# Recognition of a Burkholderia CdiI protein by a minibinder

The target is a CdiI immunity protein domain-containing protein from Burkholderia, possibly represented here by a single domain. Its binding site is largely helical and mixes acidic with hydrophobic side chains.

Target sequence: MDTKHVELDQFISIYFGQDFDLFGNTIPEIVADYVSSSTEAERKKLLFDIDEFISLHPTDMEDAFENQFGKWFGVDLWGHTAKSFLEEIKRLLP

Starting 88-residue minibinder: SPINMSRNLTKIVVREMQKVILEVGLKPQFNKPSSNLRSLLDEAAIKGMTAEEIADKFIDILKKAKPDLSDEELKKIKEYMISILENN

Predicted complex (target, then binder):
């Protein structure tokens, strides 16, 4: 397993996995729960992982995101592209 | 004594169980949700299960999913889950 972007991978797997609705019904609600249950260090690592993912995929972000998460995570079902989803998560982090 | 599975405790326990699943190298159970963690905790509430009983069921899920987990790893995971269940 690739250990890059460990916090981003864990965040999406837990908070947007099959039990997502325990944490909220909307992206802002889900992120608020993550913020309330995470440390500042975890949140900073998540932000770093998001920024790094974006920087590594300047022209292929949608394909890269689909390859990494798309087997089980339908970002389009949440009304987003990979880019808009990652930017929305960043916007909601304190 | 039986664990009171409130909505808040359910949320905490599911989050921690999923963290453990990822830490041992498994993906969340998206392809085979035979181990829906909510269903486990719903059963726990209905049957009045103790922290040890709930933790043992989670350990059974892990062993089935990753049979090469050592007894030492499983013991540490079980102790952690009991602590989460009893202290929240």
């Amino acid at each position: 397993m690739d250990t890059k972007h460990v916090e981003l991978d864990q965040f999406i797997s837990i908070y947007f996995g099959q039990d997502f609705d325990l944490f909220g019904n909307t992206i802002p609600e889900i992120v608020a729960d993550y913020v309330s249950s995470s440390t500042e260090a975890e949140r900073k690592k998540l932000l770093f992982d998001i920024d790094e993912f974006i920087s590594l995929h300047p022209t292929d972000m949608e394909d890269a995101f689909e390859n990494q998460f798309g087997k089980w995570f339908g970002v389009d079902l949440w009304g987003h592209t990979a880019k808009s989803f990652l930017e929305e998560i960043k916007r909601l982090l304190p | 004594s039986p664990i009171n599975m409130s909505r808040n405790l359910t949320k905490i326990v599911v989050r921690e169980m999923q963290k453990v699943i990822l830490e041992v190298g498994l993906k969340p159970q998206f392809n085979k949700p035979s181990s829906n963690l909510r269903s486990l905790l719903d059963e726990a509430a209905i049957k009045g299960m103790t922290a040890e009983e709930i933790a043992d069921k989670f350990i059974d899920i892990l062993k089935k999913a990753k049979p090469d987990l050592s007894d030492e790893e499983l013991k540490k995971i079980k102790e952690y889950m009991i602590s989460i269940l009893e202290n929240n």

The binder meets the site with its first two helices. Each variant alters the working design, meaning the best binder so far. All structures and effects on binding are computed, and none has been tested experimentally.

## 1. S34A

Binder Ser34, in helix 2, has no lasting contact with the target. Introducing S34A leaves predicted affinity about the same, and the working design stands. Alanine also makes no lasting contact, which probably explains the tolerance.

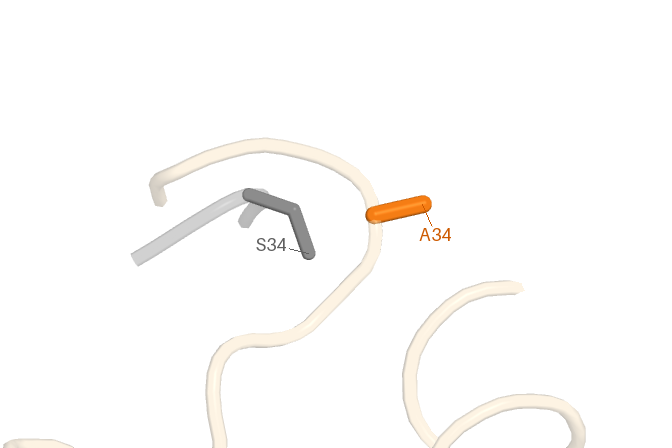
S34A, with the old side chain gray and the new one orange; target residues, blue in other close-ups, are too distant to draw. These views use one predicted model apiece and draw its polar contacts as dashes; some don't hold up in repeat predictions, and the text doesn't count them.

## 2. R15Y, K19Q and L22F

In helix 1, binder Arg15 touches target Phe23 and pairs with target Asp33, binder Lys19 rests on target Ile14, and binder Leu22 meets target Gln10, Ser13 and Ile14. Set against the working design, this variant's predicted binding is far inferior. No reliable complex emerges, so the effects of lost charge and added bulk cannot be separated.

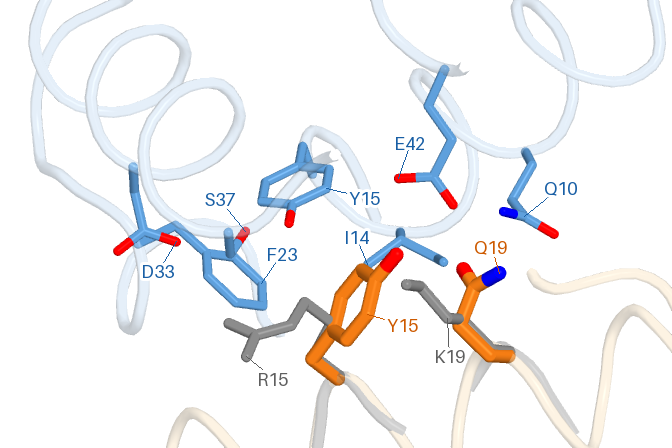
R15Y and K19Q, overlaid on the earlier pose, with target Ile14, Phe23 and Asp33.

## 3. Q18R, N31H and R38K

Binder Gln18, in helix 1, touches target Ile14 and hydrogen-bonds to target Asp19. In helix 2, binder Asn31 has no stable partner, while binder Arg38 forms salt bridges with target Asp19 and Asp21 and lies against target Leu22. Adding these substitutions should make modeled binding far weaker. The binder's placement becomes uncertain, leaving no contacts to interpret.

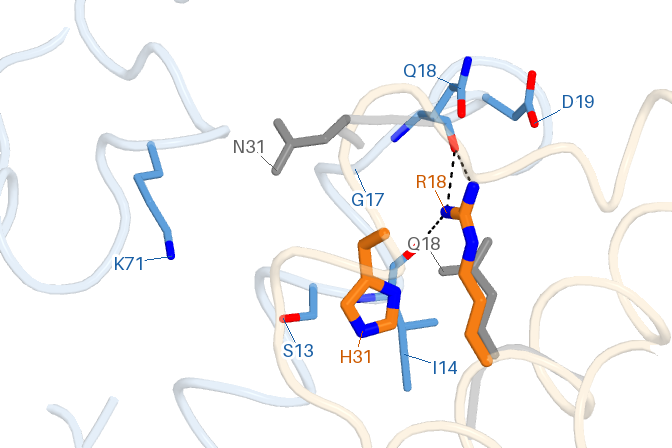
Q18R and N31H with target Ile14, Gln18, Asp19 and Lys71.

## 4. K11I, F30L and R38K

Binder Lys11, in helix 1, touches target Phe23 and pairs with target Asp33. In helix 2, binder Phe30 meets target Gly17, Gln18 and Trp72, and binder Arg38 engages target Asp19 and Asp21. Introducing the three substitutions sharply lowers predicted affinity. There is no dependable pose, although losing a salt bridge and an aromatic ring could both contribute.

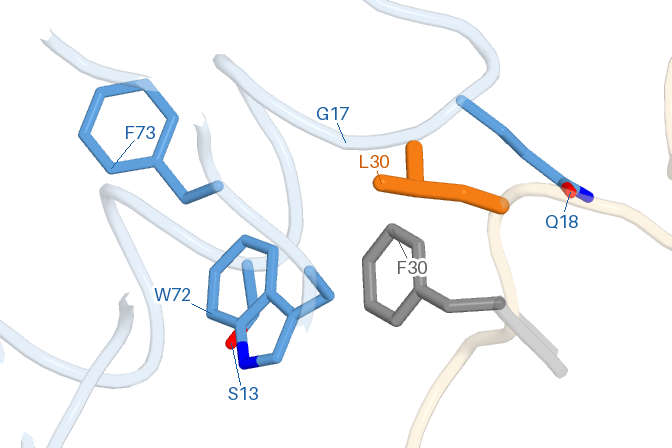
F30L, overlaid on the earlier pose, with target Gly17, Gln18 and Trp72.

## 5. R15Q, Q18R and Q29K

Binder Arg15 contacts target Phe23 and Asp33, binder Gln18 contacts target Ile14 and Asp19, and binder Gln29, in helix 2, grazes target Gln18. Compared with the working design, computed binding is much poorer. The model finds no convincing arrangement, suggesting that extra positive charge is not enough for this acidic site.

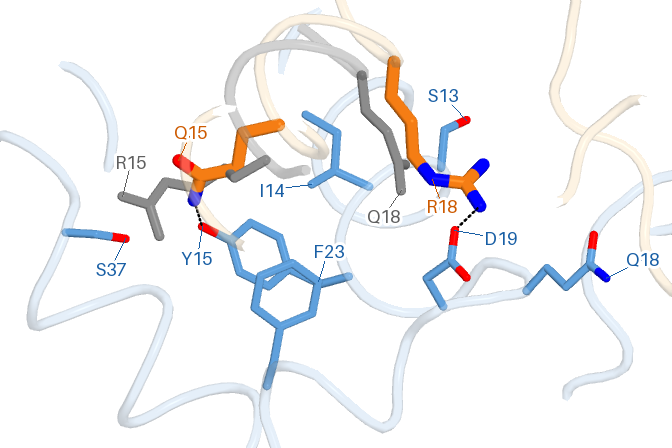
R15Q and Q18R with target Ile14, Asp19 and Phe23.

## 6. Q29E

Binder Gln29 only brushes target Gln18. Adding Q29E is expected to make little difference to binding, and it is not adopted. Glutamate lies against target Lys71, binder Pro28 reaches target Trp72, and binder Ser34 hydrogen-bonds to target Gln18. Binder Lys27 loses its salt bridge to target Asp9, perhaps cancelling these gains.

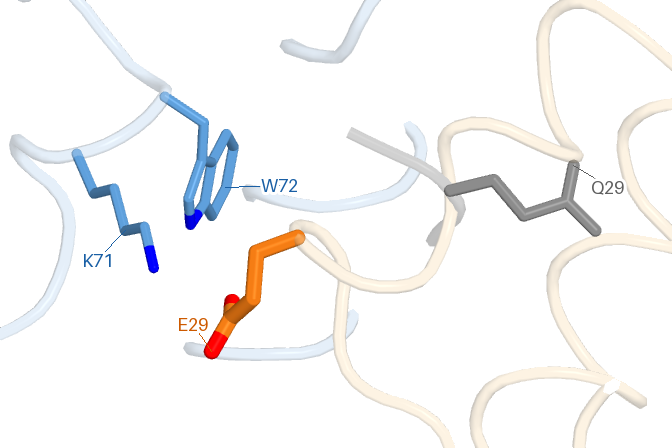
Q29E with target Lys71 and Trp72, the old binder overlaid on the new pose.

## 7. Q18E, Q29E and S34A

Binder Gln18 contacts target Ile14 and Asp19, whereas binder Gln29 and Ser34 make little or no contact. Introducing these substitutions raises predicted affinity, and all three enter the working design.

Binder Glu18 still touches target Ile14, binder Glu29 grazes target Lys71 and Trp72, and binder Ala34 remains unengaged. Since Q29E and S34A were each neutral alone, Q18E or the combination is the likely cause. The contacts do not explain the gain, because Glu18 sits near the like charge of target Asp19.

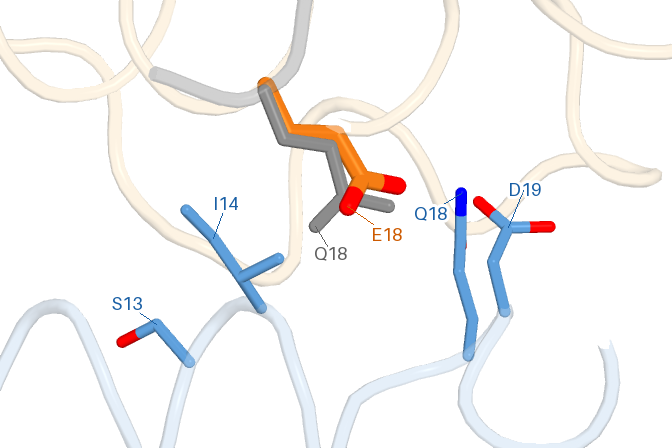
Q18E with target Ser13, Ile14, Gln18 and Asp19.

## 8. R15H, E18N and R38V

Binder Arg15 now rests on target Phe23, binder Glu18 on target Ile14, and binder Arg38 engages target Asp19, Asp21 and Leu22. Against the updated working design, predicted binding is far inferior. No trustworthy pose results. Removing two arginines facing an acidic surface is a plausible, unproven cause.

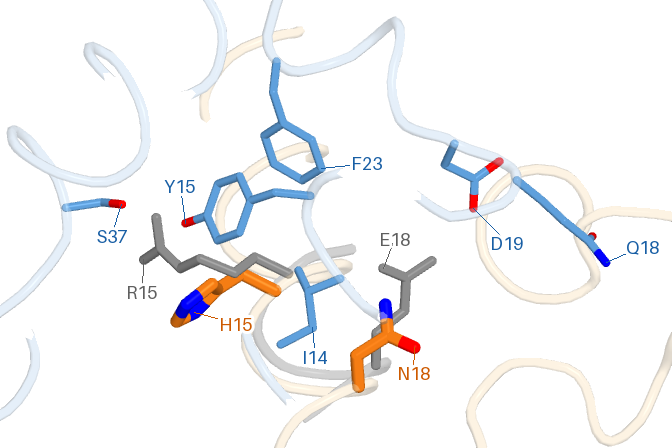
R15H and E18N with target Ile14, Asp19 and Phe23.

## 9. E18F, S35N and R38H

Binder Glu18 touches target Ile14. In helix 2, binder Ser35 skims target Gln18 and Asp19, and binder Arg38 pairs with target Asp19 and Asp21. Adding this set should make modeled binding much weaker.

The phenylalanine rests on target Ile14 and the asparagine hydrogen-bonds to target Gln18, but the histidine scarcely reaches target Asp19. Target Ile14 also gains binder Arg15 while losing binder Lys19 and Leu22. The missing salt bridges and rearranged packing may both be costly.

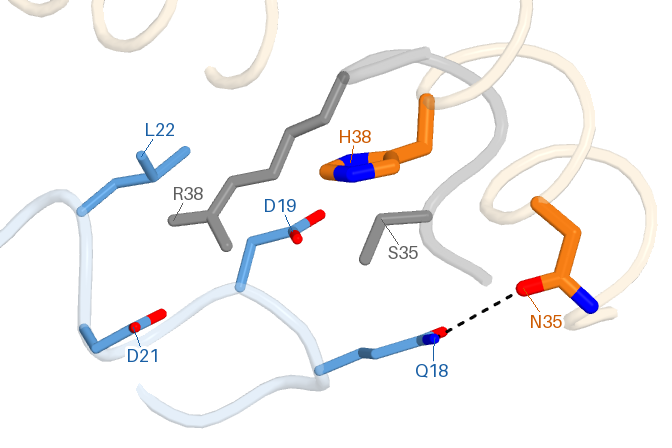
R38H and S35N with target Gln18, Asp19, Asp21 and Leu22.

## 10. E18N

Binder Glu18 lies against target Ile14, close to target Asp19. Introducing E18N lowers predicted affinity. Asparagine retains the Ile14 contact and removes the like-charge pairing, so any repulsion seems not to dominate here. The shorter side chain may fit less well.

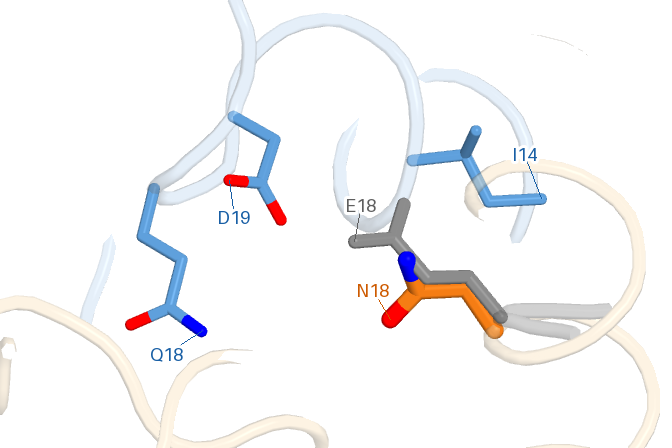
E18N with target Ile14, Gln18 and Asp19.

## 11. K11R

Binder Lys11 touches target Phe23 and forms a salt bridge with target Asp33. Set beside the working design, K11R is inferior in computed binding. Arginine keeps both interactions and reaches target Leu22, though it no longer packs against Asp33. Its broader tip may suit this space less well, but the contacts give no clear answer.

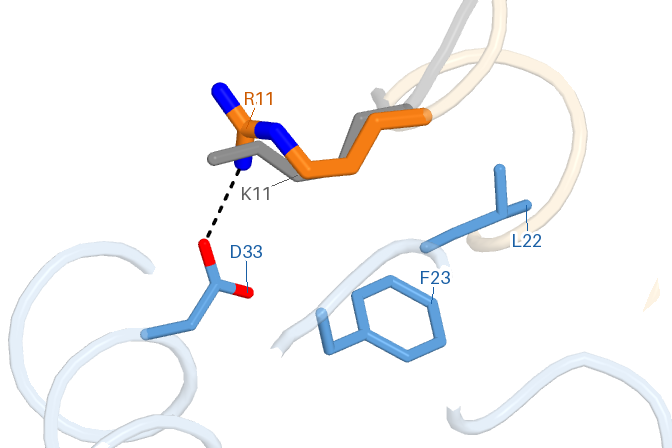
K11R with target Leu22, Phe23 and Asp33.

## 12. E18R

Binder Glu18 touches target Ile14 and holds its negative charge near target Asp19. Adding E18R is expected to weaken binding. Arginine preserves the Ile14 contact and even forms a salt bridge with Asp19. Since both shorter asparagine and longer arginine fall behind glutamate, fit may matter more here than charge pairing.

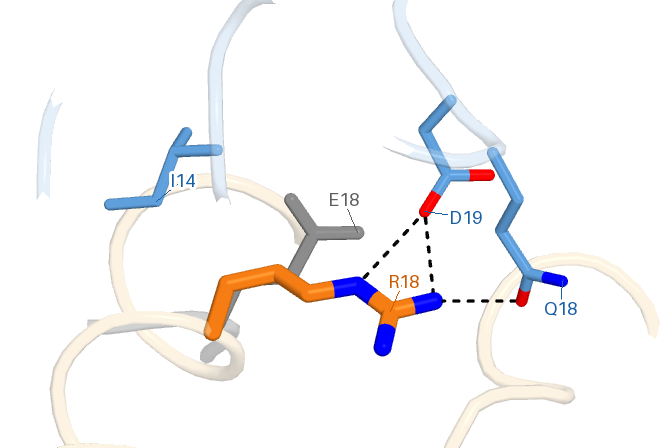
E18R with target Ile14, Gln18 and Asp19.

## 13. R15W, P28S and K32T

Binder Arg15 rests on target Phe23. In helix 2, binder Pro28 grazes target Ser13 and binder Lys32 has no regular partner. Introducing these substitutions greatly lowers predicted affinity. The binder cannot be placed reliably. Every variant replacing Arg15 has fared this way, though always with other substitutions alongside.

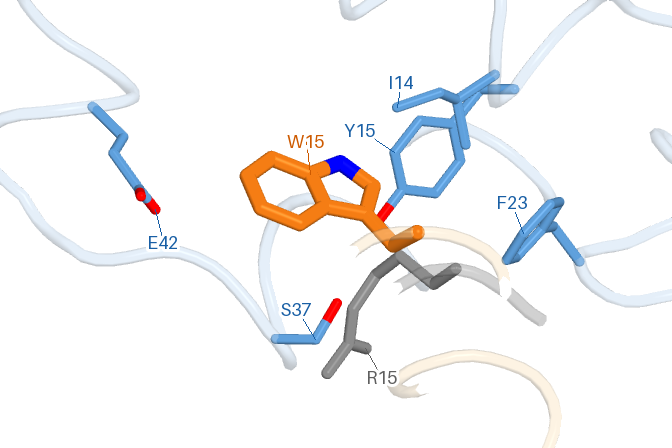
R15W with target Ile14, Tyr15, Phe23 and Ser37.

## 14. K32N

Binder Lys32 makes no persistent contact with the target. Compared with the working design, K32N shows superior predicted binding and is carried forward. Asparagine merely brushes target Gln18, too little to explain the gain. An effect on the local shape of helix 2 is possible.

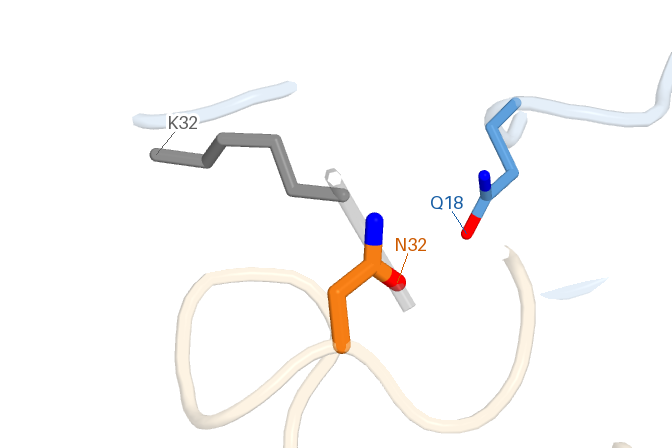
K32N with target Gln18, the old binder overlaid on the new pose.

## 15. R38I

Binder Arg38 now lies against target Asp19 and Leu22, with a salt bridge to the former. Adding R38I should make modeled binding weaker. Isoleucine still touches Asp19 but loses both the bridge and the Leu22 contact. Arginine's reach and charge probably serve this patch together.

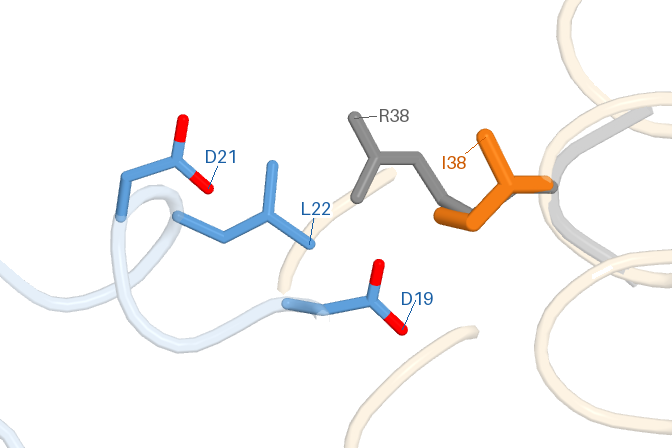
R38I with target Asp19, Asp21 and Leu22.

## 16. P33V

Binder Pro33, in helix 2, has no sustained target contact. Introducing P33V raises predicted affinity, and it joins the working design.

Valine is equally unengaged, but nearby contacts shift. Binder Phe30 gains target Ser13, and binder Asn31 gains a backbone hydrogen bond with target Gln18. Binder Leu22 leaves target Ser13, and binder Pro28 leaves target Trp72. Proline restricts the backbone and lacks an amide hydrogen, so its removal may let this segment settle more favorably.

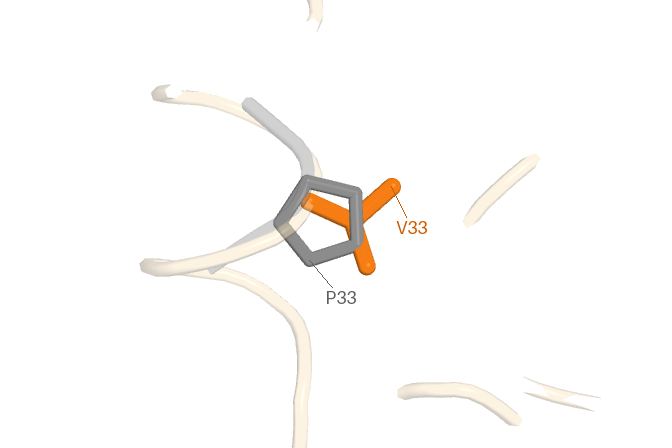
P33V, with no target residue near enough to draw.

## 17. R7F

Binder Arg7, in helix 1, hydrogen-bonds to the backbone of target Asp21. Set against the working design, R7F is nearly indistinguishable in predicted binding and is not retained. Phenylalanine rests on target Leu22, apparently an even trade of a hydrogen bond for hydrophobic contact.

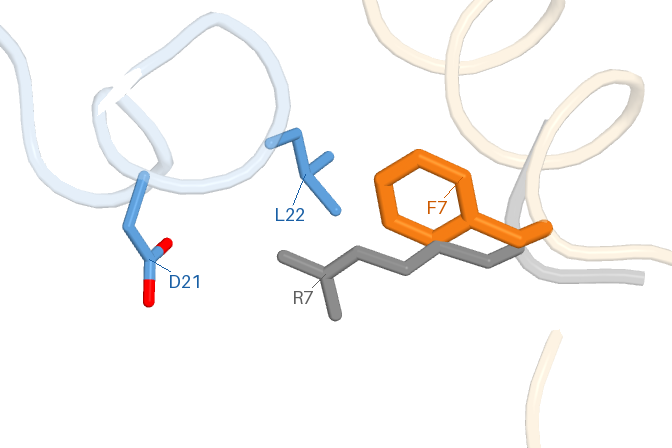
R7F with target Asp21 and Leu22.

## The final design

The best design is variant 16, carrying Q18E, Q29E, K32N, P33V and S34A. Its predicted binding is far better than that of the starting binder, and its interface is modeled with confidence.

Final sequence: SPINMSRNLTKIVVREMEKVILEVGLKPEFNNVASNLRSLLDEAAIKGMTAEEIADKFIDILKKAKPDLSDEELKKIKEYMISILENN

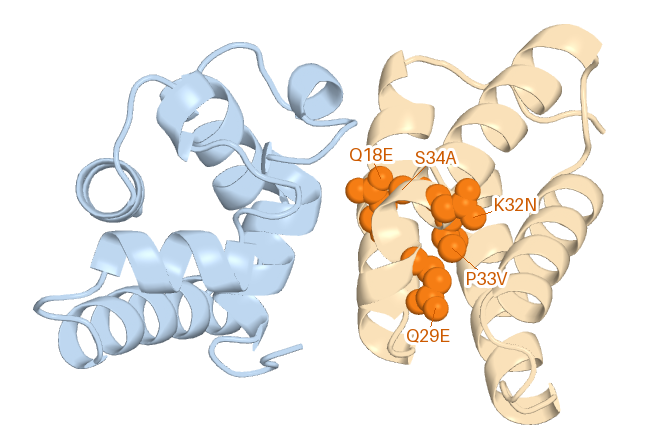
The final complex, with the target pale blue, the binder pale orange and side chains that differ from the start as orange spheres.

## What this target wants from a binder

The predictions favor long, basic side chains where acidic and hydrophobic groups adjoin. Binder Lys11 pairs with target Asp33 while touching target Leu22 and Phe23, and binder Arg38 pairs with target Asp19 while touching target Leu22. Single substitutions support both choices. Binder Arg15, against target Tyr15 and Phe23, and binder Lys19, paired with target Glu42, were changed only in combinations. Binder Lys27, paired with target Asp9, was never varied.

Around target Ile14, the best model keeps binder Leu22 and places glutamate at binder position 18, where it outperforms asparagine and arginine despite the neighboring negative charge. In helix 2, the predictions favor Asn32 and Val33, which hardly contact the target but may help position binder Phe30, Asn31 and Ser35 along target Ser13 and Gln18.

The predictions argue against proline at binder position 33, a short hydrophobic residue at position 38, and replacing several established contact residues at once. They also discourage choosing a side chain solely because it can add a salt bridge.